The target was the transposon-transfer assisting protein from Bacillota.

Target sequence, possibly a single domain: MSKIVFENDELLVMAMFDGGTRRRTMDQIEEILPHVQDDDEVFPLAINTLNKLKQISEAEYLSLDLESYKQEPEESV

Starting nanobody, numbered sequentially along the chain: QVQLQESGGGLVQPGGSLRLSCAASGDILLIEDMGWYRQAPGHQRELVAVKSIAGNTKYTESVKGRFTISRDNARKMVYLQMNSLKPEDTAVYYCNARVVLRDSTTGKPYDYWGQGTQVTVSS

Structure prediction before any mutation:
Amino acid sequence: MSKIVFENDELLVMAMFDGGTRRRTMDQIEEILPHVQDDDEVFPLAINTLNKLKQISEAEYLSLDLESYKQEPEESV
Amino acid sequence: QVQLQESGGGLVQPGGSLRLSCAASGDILLIEDMGWYRQAPGHQRELVAVKSIAGNTKYTESVKGRFTISRDNARKMVYLQMNSLKPEDTAVYYCNARVVLRDSTTGKPYDYWGQGTQVTVSS
């Protein structure tokens, strides 16, 4: 089975909509789909993120370090 | 990085209508919330209306039933239809967007503001 690798933008989406579990995060991303269905950039991103989330377990989801994606970074000056 | 371009302000008589528009541009992945604040001289900036990416809306009480926010996520636009305008609505109206930047190292959204557009309601 191929290892599931999330792109940076997919991790940002998961962090933005993180519900604490894979299932809740998926539910929150699914909620935006009707509102972005005409957005040629956001809709495919959300769909791809959901498809990848379907392929991992809740334990694998909980092992992701989404907290580093939720912190305000110090941008390179 | 991100620019908000406002338009649609002006001078109107009481009871009149205006439609404000705001376009977001730049290296944007997602806009969580997009909306309008206003500030009259001598007052703090206050929320007028906001719409989330999931379609949820919030209005300050004094504009409910008169103002309608709408949002075009694909064009990264937000609009404020302002009907039944009153002198108390006179203010500078600012577009605000909470933006997650493309290729950022964080998923934390940042607030961006337009320069403001003047709305004056006067006889």

Every structure and every effect on binding described here was computed, not measured.

## Step 1: L29N, T105W and T106M

The binder's Leu29, in CDR1, packed against target Asp9, Leu12 and Leu45. In CDR3, Thr105 grazed target Ser68 and Tyr69, and Thr106 hydrogen-bonded to the Tyr69 backbone. With all three edits adopted, the binder was predicted to bind more loosely. No reliable pose emerged, and the edits could not be judged separately. The starting design remained the template, meaning the best design so far.

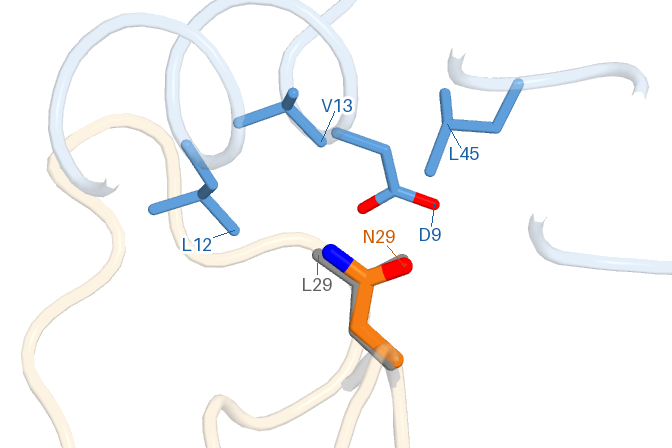
L29N overlaid on the template's pose, with the old side chain gray, the new one orange, and target Asp9, Leu12, Val13 and Leu45 blue. Dashes in these pictures mark polar contacts in a single prediction; the discussion ignores those that don't recur across predictions.

## Step 2: I53R

The binder's Ile53, in CDR2, lay against target Phe17, Ile32 and Val36. The computed call for I53R was a loss. The variant could not be placed with confidence, probably because a long, charged side chain suited this hydrophobic patch poorly.

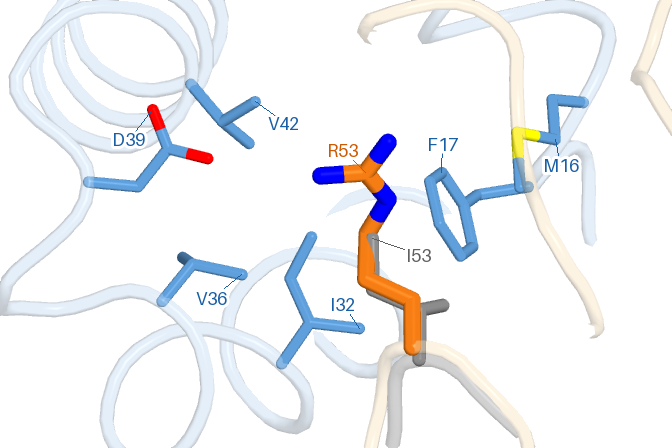
I53R overlaid on the template's pose, near target Phe17, Ile32 and Val36.

## Step 3: R102Y

Arg102, in the binder's CDR3, formed a salt bridge with target Glu41. Modelling suggested that R102Y would compromise binding. The pose became uncertain, plausibly because tyrosine had no positive charge to offer the glutamate.

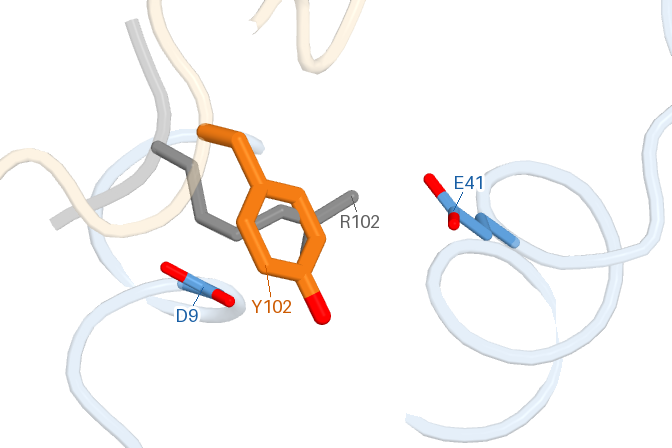
R102Y with target Asp9 and Glu41.

## Step 4: R102N

Here the arginine paired with target Glu41 became a small, neutral amide. Our calculations indicated that R102N disfavored complex formation. Again no dependable pose resulted. With two quite different replacements faring poorly, arginine's charge and reach seemed to matter, and it stayed.

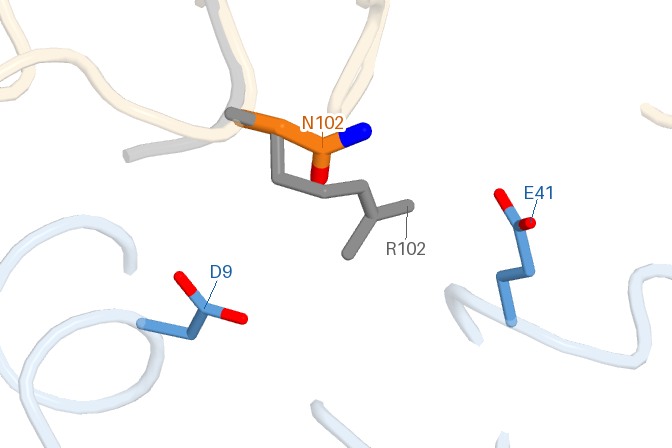
R102N with target Asp9 and Glu41.

## Step 5: I53Q

This edit put glutamine in place of the isoleucine touching target Phe17, Ile32 and Val36. Set against the template, the variant was a weaker predicted binder. Its placement was unresolved, suggesting that even an uncharged polar group was unwelcome on this patch.

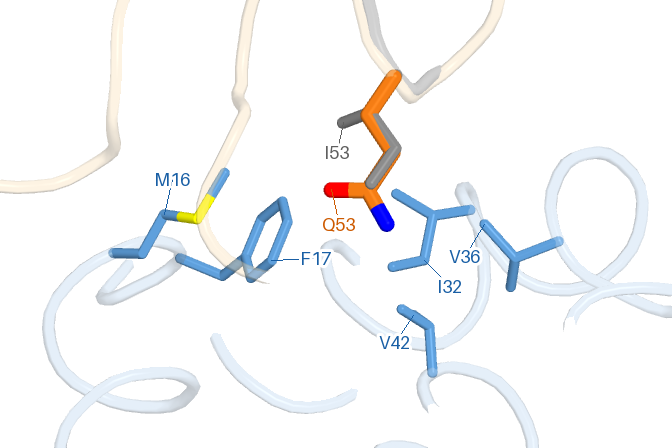
I53Q overlaid on the template's pose, near target Phe17, Ile32 and Val36.

## Step 6: K108R

The binder's Lys108, in CDR3, rested against target Glu72. Introducing K108R was expected to raise binding, and the variant became the template. Arginine packed against the same glutamate, so the contacts did not explain the gain, though its broad guanidinium group may have suited the acidic neighbor better.

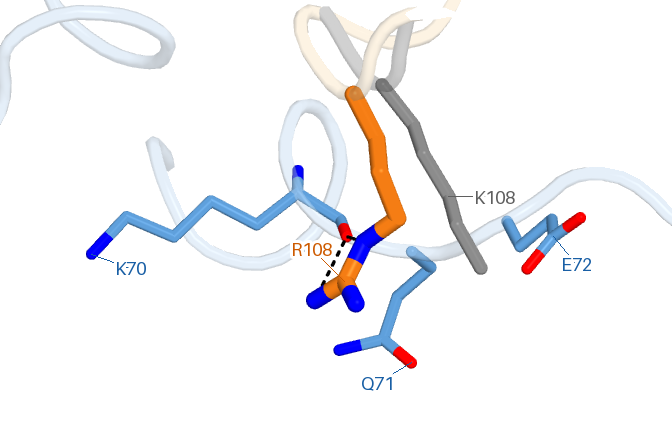
K108R with target Lys70, Gln71 and Glu72.

## Step 7: G55P

Gly55, in the binder's CDR2, only brushed target His35. With G55P adopted, the binder was predicted to bind far more loosely. No credible pose remained. Proline's rigid ring may have distorted the loop beside binder Ala54, whose backbone hydrogen bond engaged His35.

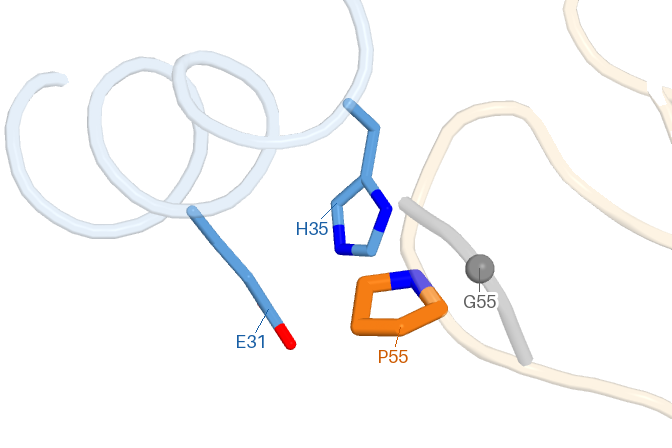
G55P overlaid on the template's pose, near target Glu31 and His35.

## Step 8: G107A

The binder's Gly107, in CDR3, shared a backbone-to-backbone hydrogen bond with target Tyr69. The computed call for G107A was a gain, and the edit was carried forward. Alanine kept that bond and added packing against target Leu12, Ala15 and Met16, so its methyl probably filled a small hydrophobic gap. Elsewhere, binder Lys76 gained a salt bridge to target Asp39, Val100 regained packing it had initially made on Met16, and Asp103 made a backbone hydrogen bond with Asp9.

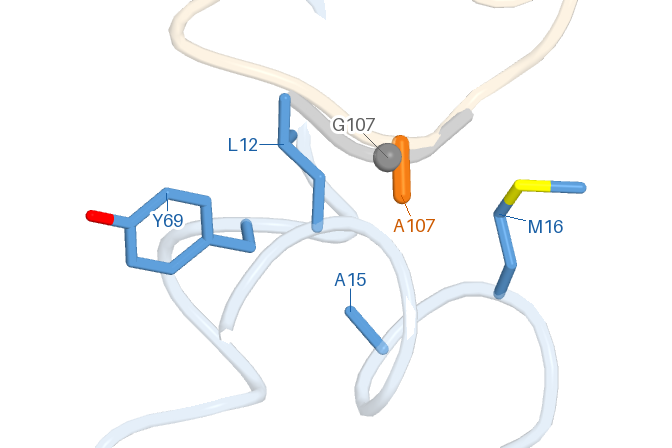
G107A with target Leu12, Ala15, Met16 and Tyr69.

## Step 9: L29N

This time the binder's Leu29, packed against target Asp9, Leu12 and Leu45, was edited alone. Modelling suggested that L29N would severely compromise binding. The complex had no trustworthy pose, probably because a polar amide could not replace leucine against the target's leucines. This edit might therefore have sufficed to cause the loss in step 1.

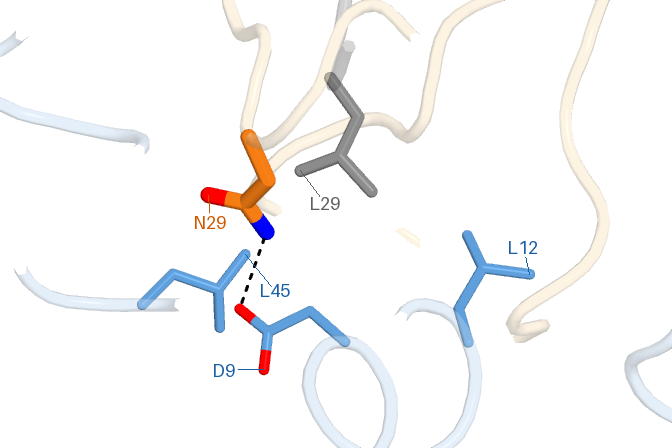
L29N with target Asp9, Leu12 and Leu45.

## Step 10: T57A

The binder's Thr57, in CDR2, made no lasting contact with the target. Our calculations indicated that T57A was roughly neutral toward complex formation. Alanine likewise stayed clear, consistent with a position outside the interface, and the template was unchanged.

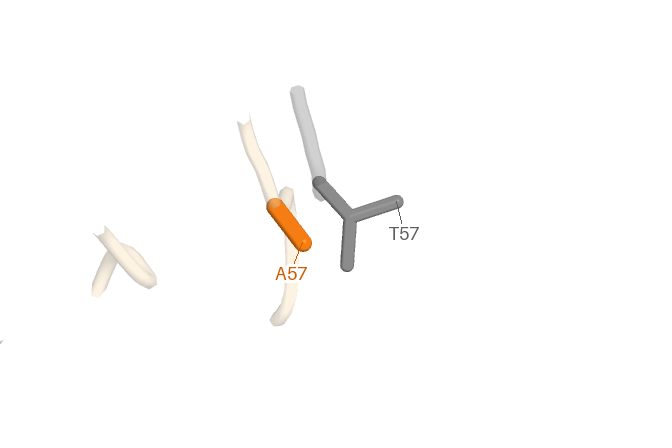
T57A, with no target residue close enough to draw.

## Step 11: T105S

The binder's Thr105 now lightly touched target Leu12, Ser68, Tyr69 and Pro73. Beside the template, T105S was a roughly equivalent predicted binder and was not retained. Serine skimmed the same residues except Pro73, so threonine's methyl apparently contributed little.

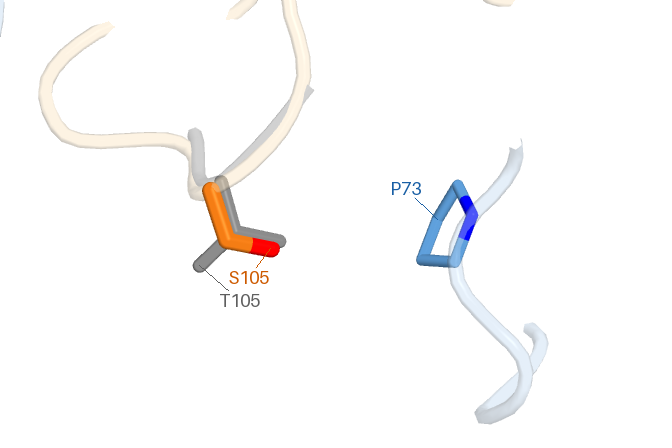
T105S with target Pro73.

## Step 12: I53Q, A54L and V100L

The binder's Ile53 sat on target Phe17, Ile32 and Val36, while Ala54 packed on Glu31 and made its backbone hydrogen bond with His35. Val100, in CDR3, touched target Met16. Introducing the three edits was expected to lower binding sharply.

Gln53 only grazed target Met16, Phe17 and His35. Leu54 kept alanine's contacts and added Ile32, and Leu100 stayed on Met16. Binder Arg108 and Tyr110 gained packing on target Pro73, but framework residues Asn73 and Ala74 lost theirs on Val36 and Asp39. Given step 5, glutamine was the likeliest cause, though the other edits were not isolated.

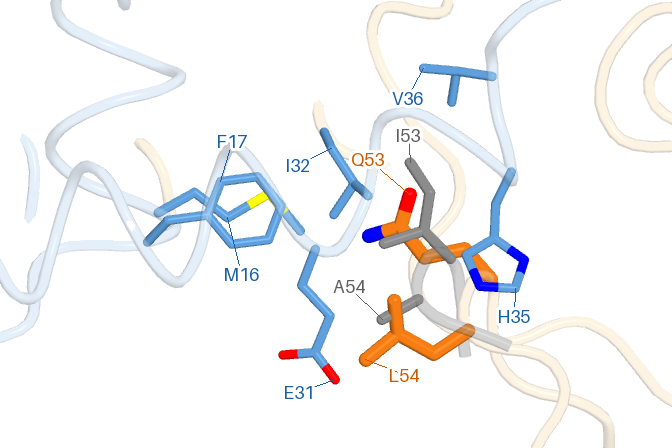
I53Q and A54L with target Phe17, Glu31, Ile32, His35 and Val36.

## Step 13: I53L, A54I and Y110Q

The binder's Ile53 and Ala54 had the same starting contacts as in step 12, and Tyr110, in CDR3, lay at the fringe of target Pro73. With these edits adopted, the binder was predicted to bind more tightly, and all three entered the template.

Leu53 packed only on target Ile32, but Ile54 spread across Glu31, Ile32 and His35, keeping the backbone bond. Gln110 remained peripheral. The framework contacts lost in step 12 vanished here too, so they were unlikely to explain that result. A broader hydrophobic surface at position 54 may have helped, but no single edit could be credited.

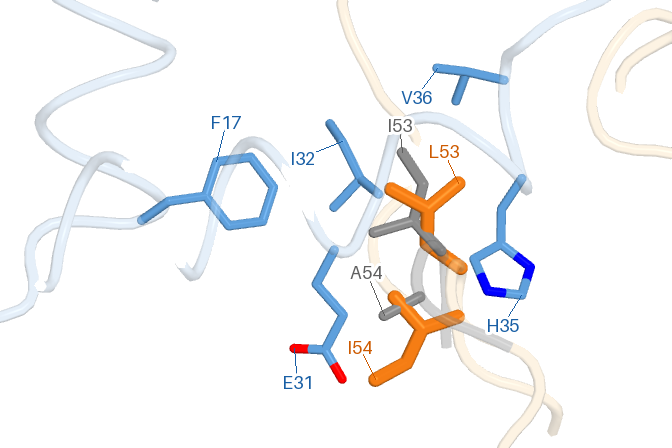
I53L and A54I with target Phe17, Glu31, Ile32, His35 and Val36.

## Step 14: D103S

The binder's Asp103, in CDR3, made a backbone hydrogen bond with target Asp9, despite their like charges. The computed call for D103S was a loss. Serine held no persistent contact, binder Leu29 came off target Asp9, and Ser104 and Ala107 came off Leu12. A shift in the loop may have outweighed any relief of repulsion.

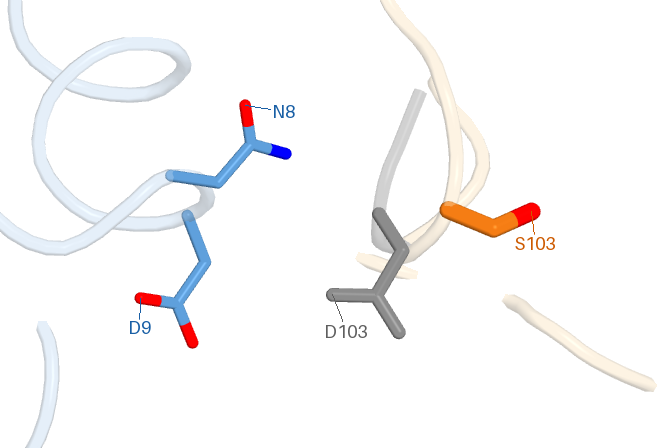
D103S with target Asn8 and Asp9.

## Step 15: A107P

The binder's Ala107 packed on target Leu12, Ala15, Met16 and Tyr69, and was backbone-bonded to the last of these. Modelling suggested that A107P would badly compromise binding. Proline kept the packing and added target Lys70, but the hydrogen bond disappeared, probably because proline has no backbone NH. Binder Thr106 also lost its contacts with target Gln71 and Pro73, and Arg108 its packing on Lys70.

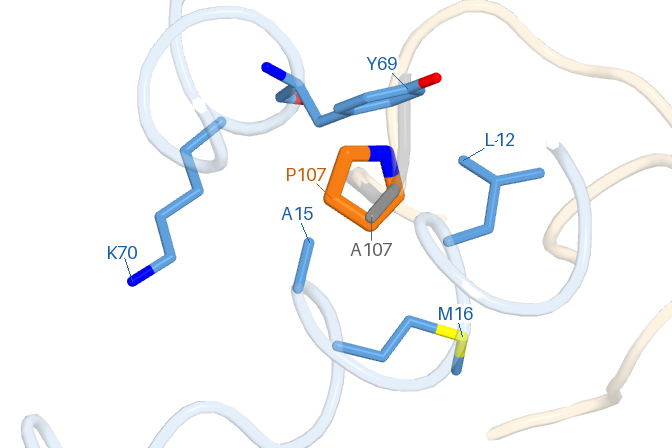
A107P with target Leu12, Ala15, Met16, Tyr69 and Lys70.

## Step 16: D103H

Histidine replaced the binder aspartate that was backbone-bonded to target Asp9. Our calculations indicated that D103H was about neutral, and the template stood. His103 kept the bond without the like-charge pairing, although binder Leu29 lost target Leu45 and Ala107 lost Leu12. Taken with step 14, this suggested that preserving the bond mattered more than removing the charge.

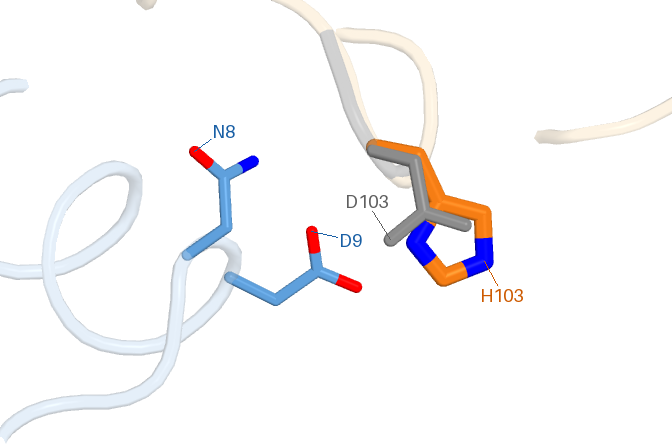
D103H with target Asn8 and Asp9.

## What the target wants

The best design came from step 13 and carried I53L, A54I, G107A, K108R and Y110Q. It had a confidently modelled interface and was predicted to bind far better than the starting nanobody.

Final sequence: QVQLQESGGGLVQPGGSLRLSCAASGDILLIEDMGWYRQAPGHQRELVAVKSLIGNTKYTESVKGRFTISRDNARKMVYLQMNSLKPEDTAVYYCNARVVLRDSTTARPQDYWGQGTQVTVSS

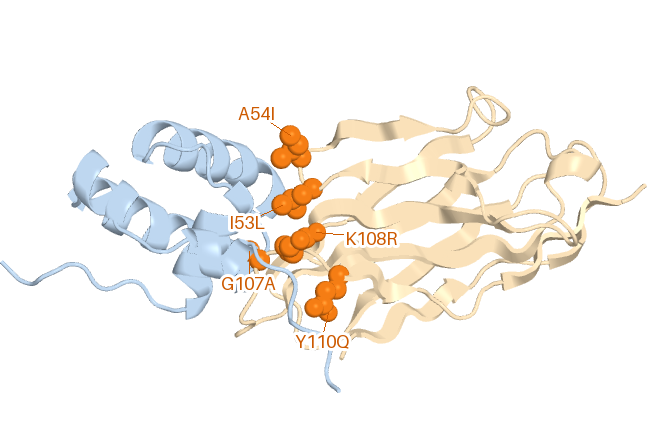
The final complex, with the target pale blue, the binder pale orange, and side chains that differ from the start as orange spheres.

The predictions favored hydrophobic binder side chains against the target's helices: leucine at 29 for Leu12 and Leu45, aliphatic residues at 53 and 54 around Ile32, and alanine at 107 for Leu12, Ala15 and Met16. Binder Leu30 and Val100 also covered Met16, though neither was tested alone.

Around this core, the predictions favored arginine at 102 for target Glu41 and at 108, which in the final model formed a salt bridge with Glu72. They also favored keeping the backbone hydrogen bonds from binder positions 54, 103 and 107 to target His35, Asp9 and Tyr69. Positions 57 and 105 tolerated smaller side chains. The models argued against polar residues at 29 or 53, neutral replacements at 102, serine at 103, and proline at 55 or 107.